Scientist: The target is an Arthrobacter type II toxin-antitoxin system VapC family toxin: MIYVDTSALAKIIVPERESEQLRRFFGTTENDRLATSHLTVVELHRTALRHPQVALTQTIASVLSHLNTTAMTQEIVNRAAALKPAALRALDAIHVATALEIRADLLVTYDRRMVEACQANNLEVVSPGAS

The starting antibody Fv, numbered sequentially along each chain, is: VH: EVQLQQSGPELVQPGASVKISCKTSGYNLTFVIMHWVKQSHGKSLEWIGGIFPVLGITSYKQSFKDKATLTVDKSSSTAYMELNSLTSEDSAVYYCATDLTLYWGQGTLVTVSA VL: DILLTQSPAILSVSPGERVSFSCRASQSISDYLHWFQQRINGSPRLLIEYASESVSGIPSRFSGSGSGTDFTLTINSVESEDIADYYCQQNYEKPFTFGSGTKLEIK

Structure prediction before any mutation:
Amino acid sequence: MIYVDTSALAKIIVPERESEQLRRFFGTTENDRLATSHLTVVELHRTALRHPQVALTQTIASVLSHLNTTAMTQEIVNRAAALKPAALRALDAIHVATALEIRADLLVTYDRRMVEACQANNLEVVSPGAS
Amino acid sequence: EVQLQQSGPELVQPGASVKISCKTSGYNLTFVIMHWVKQSHGKSLEWIGGIFPVLGITSYKQSFKDKATLTVDKSSSTAYMELNSLTSEDSAVYYCATDLTLYWGQGTLVTVSA
Amino acid sequence: DILLTQSPAILSVSPGERVSFSCRASQSISDYLHWFQQRINGSPRLLIEYASESVSGIPSRFSGSGSGTDFTLTINSVESEDIADYYCQQNYEKPFTFGSGTKLEIK
């Protein structure tokens, strides 16, 4: 399983320089191996509310329909609450806890703080195309 | 190993249609852009358009908008391009390419006979 | 549409020589310029992406430079296997466009 956070899915929706390398990475991965959190659904749609493009909302729904979306179970909430380091933001903790609970082999992100959180919790992390 | 295998050469009459296939192996088309490129004899490469299945977006160069139709069958990992109302000016080699850069098909020769 | 002008149309060099290929864009495309090789009867092959970034599996004798409107592909020391057509391509804005190509010949 490969866990994909909000920052990575945003690059599929709004193309940036790294988006080509990210698409190449996904090209070598089956859809049933891709997972994210119900938190990601919230984060993407909250971002869309701050932007006046209706097509962006439909685009988000289409992208999310091709991944496994993991519910925030009590186990994930409890794990997120206990994750180190103590400075880890609550939303980042939920992403990492979700990835650990589904036994993800890898987390894909473009958020520096998420990279650090994964390293602190022995979760392999990549940012395709980032320097 | 990623491979893009295109359908074989086509010899067709003016006014006919042709549908070229591009079957991928080792590559998932859902989150990638598949592009199609025309190369007329002795000439440069010309972008026809691209399809991005996850977003449901298809883009065409204006000159191909009424000529080409791009589709993807995700279950078979196969991209298609249909060319309609063929003329001698459509005689060319046609390529599929992922994200217009890394992986290219072998090309499909289309010949429109007089 | 963004026009890419490649010059010259033909380069004729001896093995071991350094060669440079020119590509000029009709407007700024930042570094969204990519270089391809096409051998006779072959498909295009990516050599350099984003003006100067190396591609895995491509010999180190190939390098790229430039940004904005003027771009250069360089082969440090030409080998006989480098006989091909070379194209630049932009993906800065649609429609994506290719240059007319430069043919490399070995004397």

Colleague: All structures and binding effects here are model predictions, not experimental findings.

Scientist: The first design combines heavy-chain (HC) L55S+L100G with light-chain (LC) K94D. What happens?

Colleague: HC L55 in CDR-H2 rests against target T59, while HC L100 and LC K94 have no steady contact. The design ranks better and becomes the incumbent. HC S55 grazes target T59 and S62, HC G100 grazes E20 and R24, and LC D94 stays unengaged. HC F31 and V54 gain packing, perhaps through a closer fit, but no single swap can be credited.

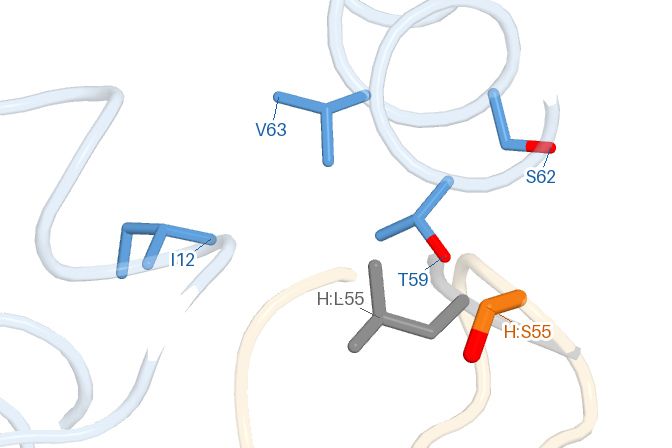
HC L55S near target T59 and S62, with the old side chain gray, the new one orange and target residues blue. The close-ups each come from a single predicted structure, whose polar contacts are dashed; the text follows the consensus of the predictions, so the two can differ.

Scientist: What about HC T30P, in CDR-H1?

Colleague: The threonine hydrogen-bonds to target N31 and lies against N31 and H66. Proline ranks far worse and is dropped. It retains only H66. Losing the hydroxyl probably matters, and the ring may also constrain the loop.

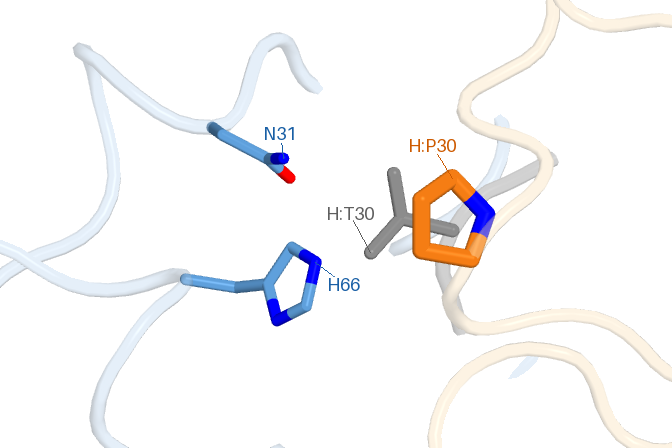
HC T30P beside target N31 and H66.

Scientist: And HC F31L+F52S?

Colleague: HC F31 nestles among target F26, L34, V63 and H66, while HC F52 meets I12. The pair is expected to hurt greatly, so the incumbent stays. Leucine reaches only target F26, and serine makes no steady contact. Lost hydrophobic burial is the likely cause, though each swap's share is unknown.

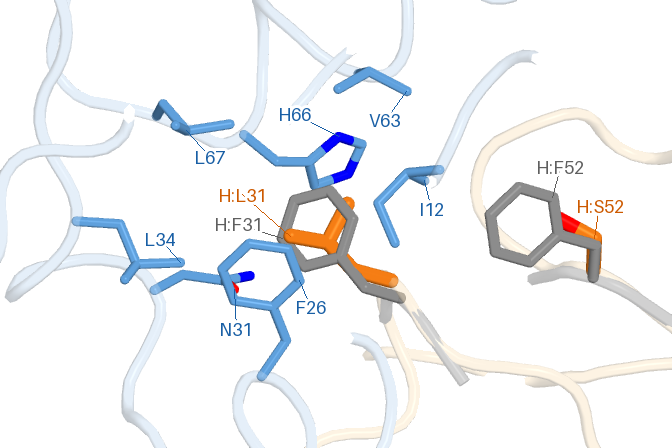
HC F31L+F52S with target I12, F26, L34, V63 and H66.

Scientist: How does LC Y50R fare?

Colleague: This CDR-L2 tyrosine leans on target R17 and hydrogen-bonds to E20. The ranking is about level, and tyrosine stays. The new arginine puts positive charge near target R17, and LC E53 loses its salt bridge there. The contacts don't explain why that is tolerated.

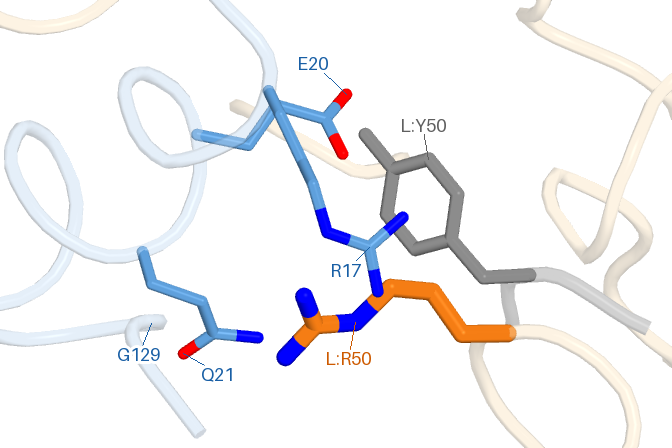
LC Y50R near target R17, E20 and Q21.

Scientist: What does LC N91Q do in CDR-L3?

Colleague: The asparagine just brushes target E20. Glutamine ranks far worse and is not kept. It has no steady target contact, and so small a loss hardly explains the result. The longer side chain may fit poorly within the antibody.

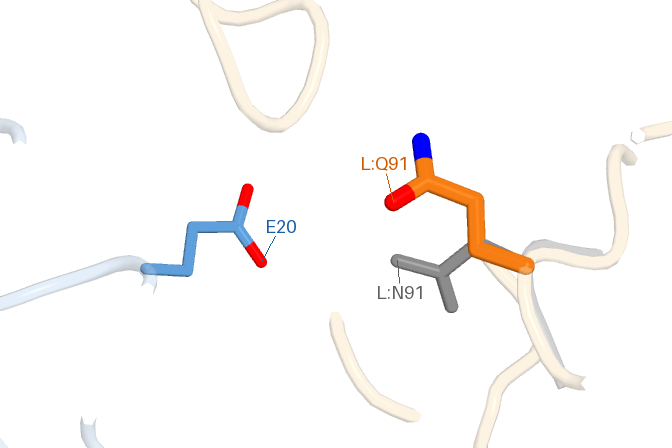
LC N91Q near target E20.

Scientist: And HC D99G, in CDR-H3?

Colleague: In the incumbent, the aspartate only skims target R23 and R24. This swap is expected to help and is carried forward. Glycine's backbone hydrogen-bonds to target R24. Hydrogen bonds also form from HC Y27 to target R24 and from HC F31 to target R23, while LC Y50 trades its bond with target E20 for one with R17's backbone. Removing the side chain may let the loops settle against the helix.

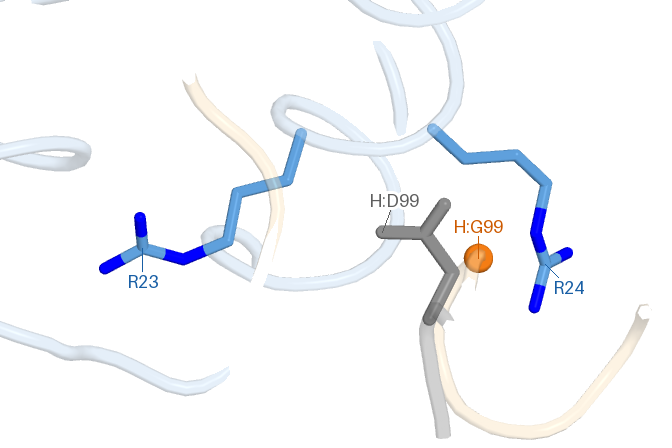
HC D99G beside target R23 and R24.

Scientist: What comes of HC T30R+F52Y+S55N?

Colleague: The threonine contacts target N31 and H66, the phenylalanine I12, and the serine, lightly, T59 and S62. This design ranks worse and is set aside. Arginine hydrogen-bonds to the target backbone at F26, T29 and D32, tyrosine to I12 and R23, and asparagine to T59. However, HC positions 28 and 30 both lose their bonds to target N31, which may outweigh those gains.

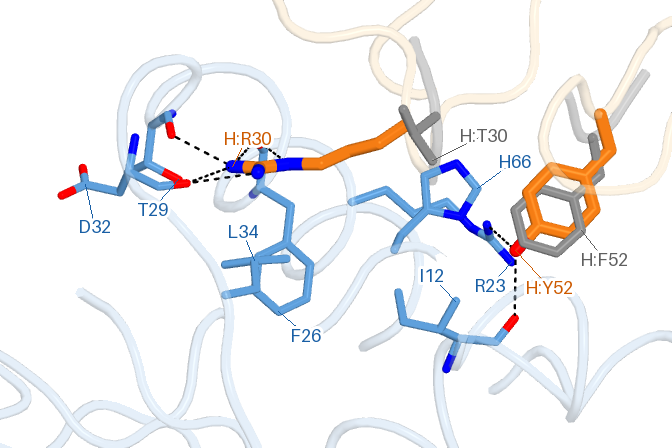
HC T30R+F52Y with target I12, R23, F26, T29 and D32.

Scientist: How about HC Y27F?

Colleague: This CDR-H1 tyrosine lies over target G27 and hydrogen-bonds to R24's backbone. Phenylalanine ranks better, giving a new incumbent. The bond is gone, but the ring rests on both target R24 and G27. Plain aromatic packing may suit this spot, where the hydroxyl might not repay the cost of shedding water.

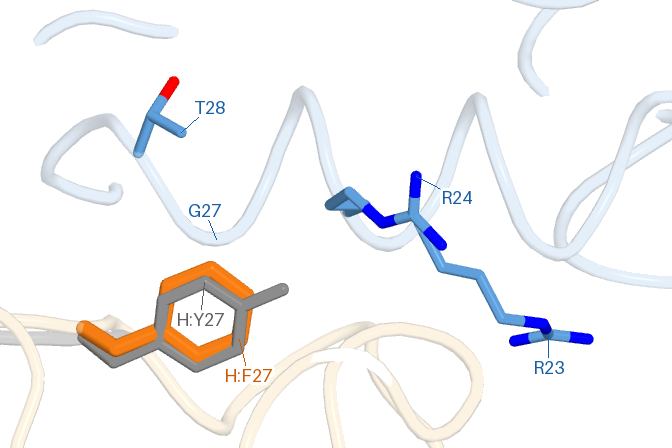
HC Y27F beside target R24 and G27.

Scientist: What happens with HC V32N + LC N91S?

Colleague: The valine sits against target R23, and LC N91 grazes E20. Together the swaps are expected to help, and both join the incumbent. HC N32 keeps the packing and adds a hydrogen bond to target R23's backbone, while LC S91 has no steady contact. That bond is a plausible reason, but neither swap is tested alone.

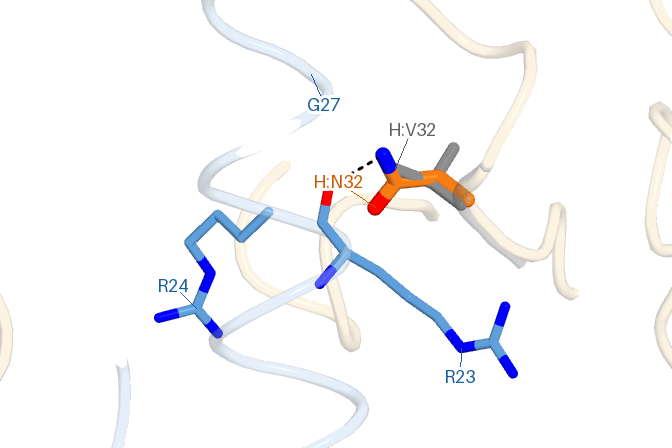
HC V32N near target R23, R24 and G27.

Scientist: And HC I57L, in CDR-H2?

Colleague: Isoleucine makes glancing contact with target A55 and T59. The ranking hardly moves, so the incumbent stands. Leucine brushes only T59, suggesting a peripheral position where similar side chains are interchangeable.

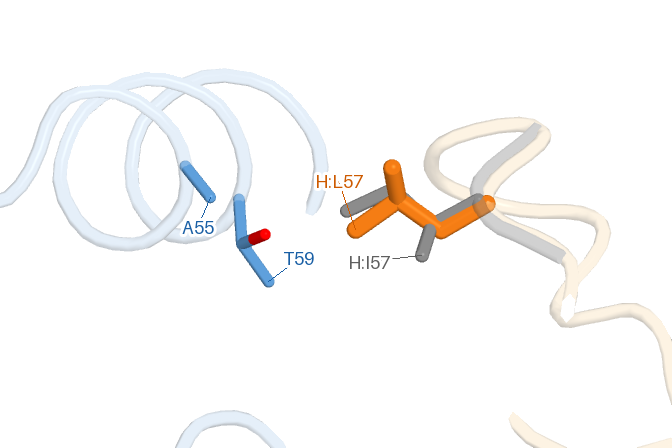
HC I57L near target A55 and T59.

Scientist: What does LC D31N change?

Colleague: This CDR-L1 aspartate forms a salt bridge with target R17. The neutral amide ranks worse and is discarded. It makes no steady contact, and LC Y50's packing and LC E53's salt bridge with R17 also vanish, although LC Y92 gains contact there. The negative charge probably helps position that arginine.

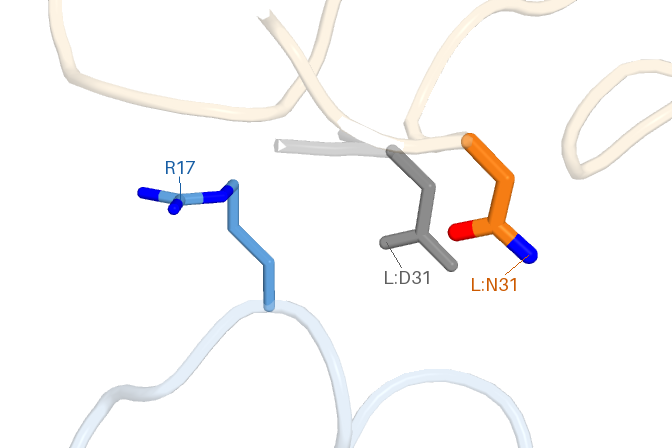
LC D31N beside target R17.

Scientist: How does LC Y50D compare?

Colleague: The tyrosine now lies against target R17 and Q21 and bonds to R17's backbone. Aspartate is expected to hurt, so tyrosine remains. The short acid only grazes those residues, and LC E53 loses its bond to target Q21. Despite new HC contacts, favorable charge apparently cannot replace the ring's reach.

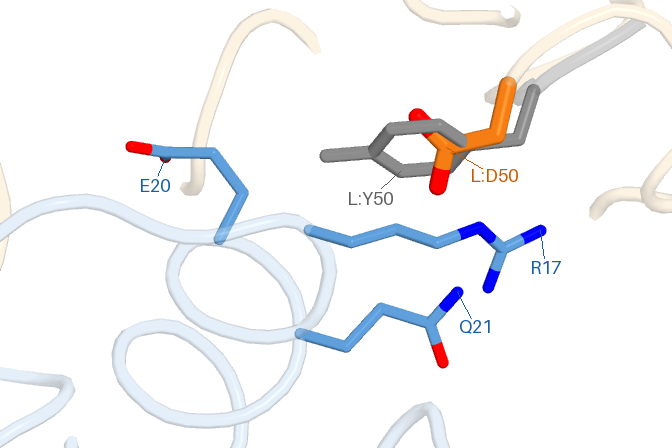
LC Y50D with target R17, E20 and Q21.

Scientist: What about HC T30I+F52L with LC D31E?

Colleague: HC T30 bonds to target N31 and touches H66, HC F52 now rests on R23, and LC D31 pairs with R17. The combination ranks worse, leaving the incumbent in place. Isoleucine keeps target H66 but loses N31, leucine still meets R23, and glutamate forms no salt bridge. The lost polar contacts may be responsible, but the swaps can't be separated.

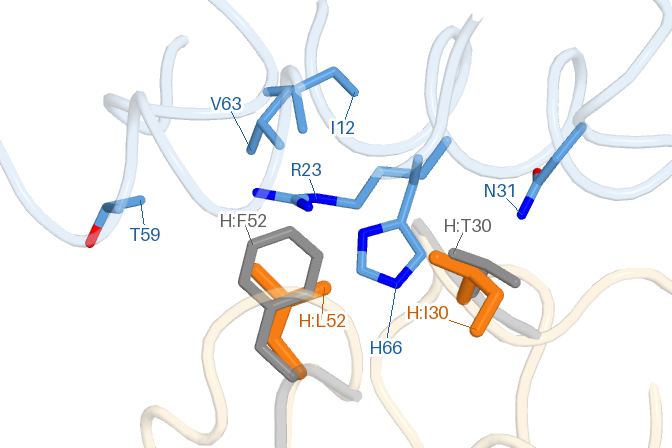
HC T30I+F52L with target R23, N31 and H66.

Scientist: And LC Y50T?

Colleague: Again, the tyrosine covers target R17 and Q21 and bonds to R17's backbone. With threonine the design ranks worse and is not adopted. Only faint contact remains, and LC E49 loses its bond to target Q21. Length may matter here, since both short replacements are expected to hurt while arginine was tolerated in an earlier incumbent.

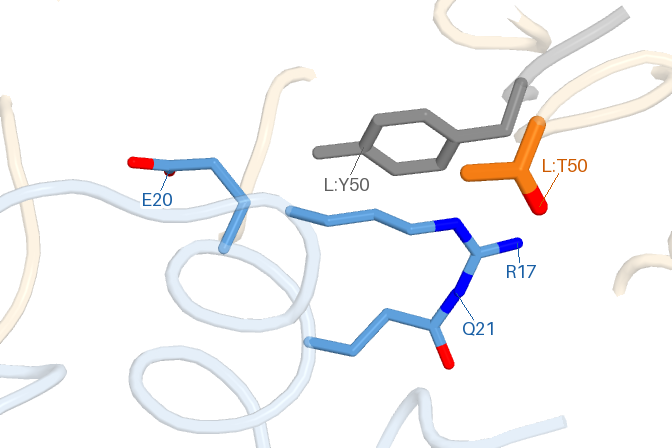
LC Y50T with target R17, E20 and Q21.

Scientist: Which design is best overall?

Colleague: It carries HC Y27F+V32N+L55S+D99G+L100G and LC N91S+K94D. It ranks far better than the start, with a confidently predicted interface: VH: EVQLQQSGPELVQPGASVKISCKTSGFNLTFNIMHWVKQSHGKSLEWIGGIFPVSGITSYKQSFKDKATLTVDKSSSTAYMELNSLTSEDSAVYYCATGGTLYWGQGTLVTVSA VL: DILLTQSPAILSVSPGERVSFSCRASQSISDYLHWFQQRINGSPRLLIEYASESVSGIPSRFSGSGSGTDFTLTINSVESEDIADYYCQQSYEDPFTFGSGTKLEIK

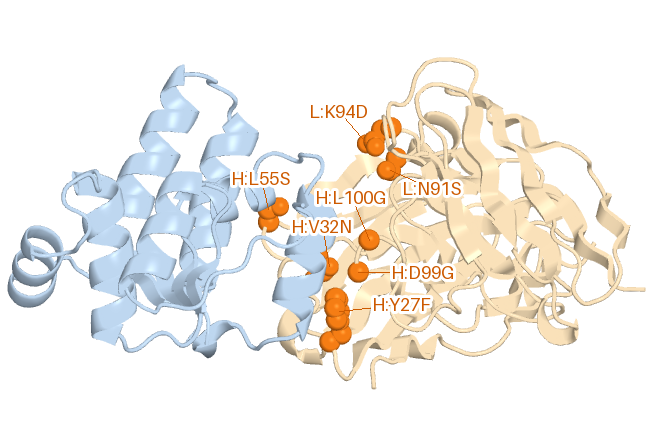
The whole final complex, with the target pale blue, the binder pale orange and side chains that differ from the start as orange spheres.

Scientist: So what does this target want from a binder?

Colleague: The predictions favor a close fit around target R23, R24 and G27, with phenylalanine at HC 27, glycine at HC 99 and probably asparagine at HC 32. They also favor threonine at HC 30, bonding to target N31 alongside HC N28, and phenylalanines at HC 31, against target F26, L34, V63 and H66, and at HC 52. The evidence for those last two comes only from combined swaps.

Around target R17 and Q21, they favor aspartate at LC 31 and a large side chain such as tyrosine at LC 50, with LC E49 and E53 pairing with target R24 and R17 respectively. They disfavor proline at HC 30, glutamine at LC 91, neutralizing LC D31 and shortening LC Y50. Extra hydrogen bonds are not reliably expected to help when they displace existing ones.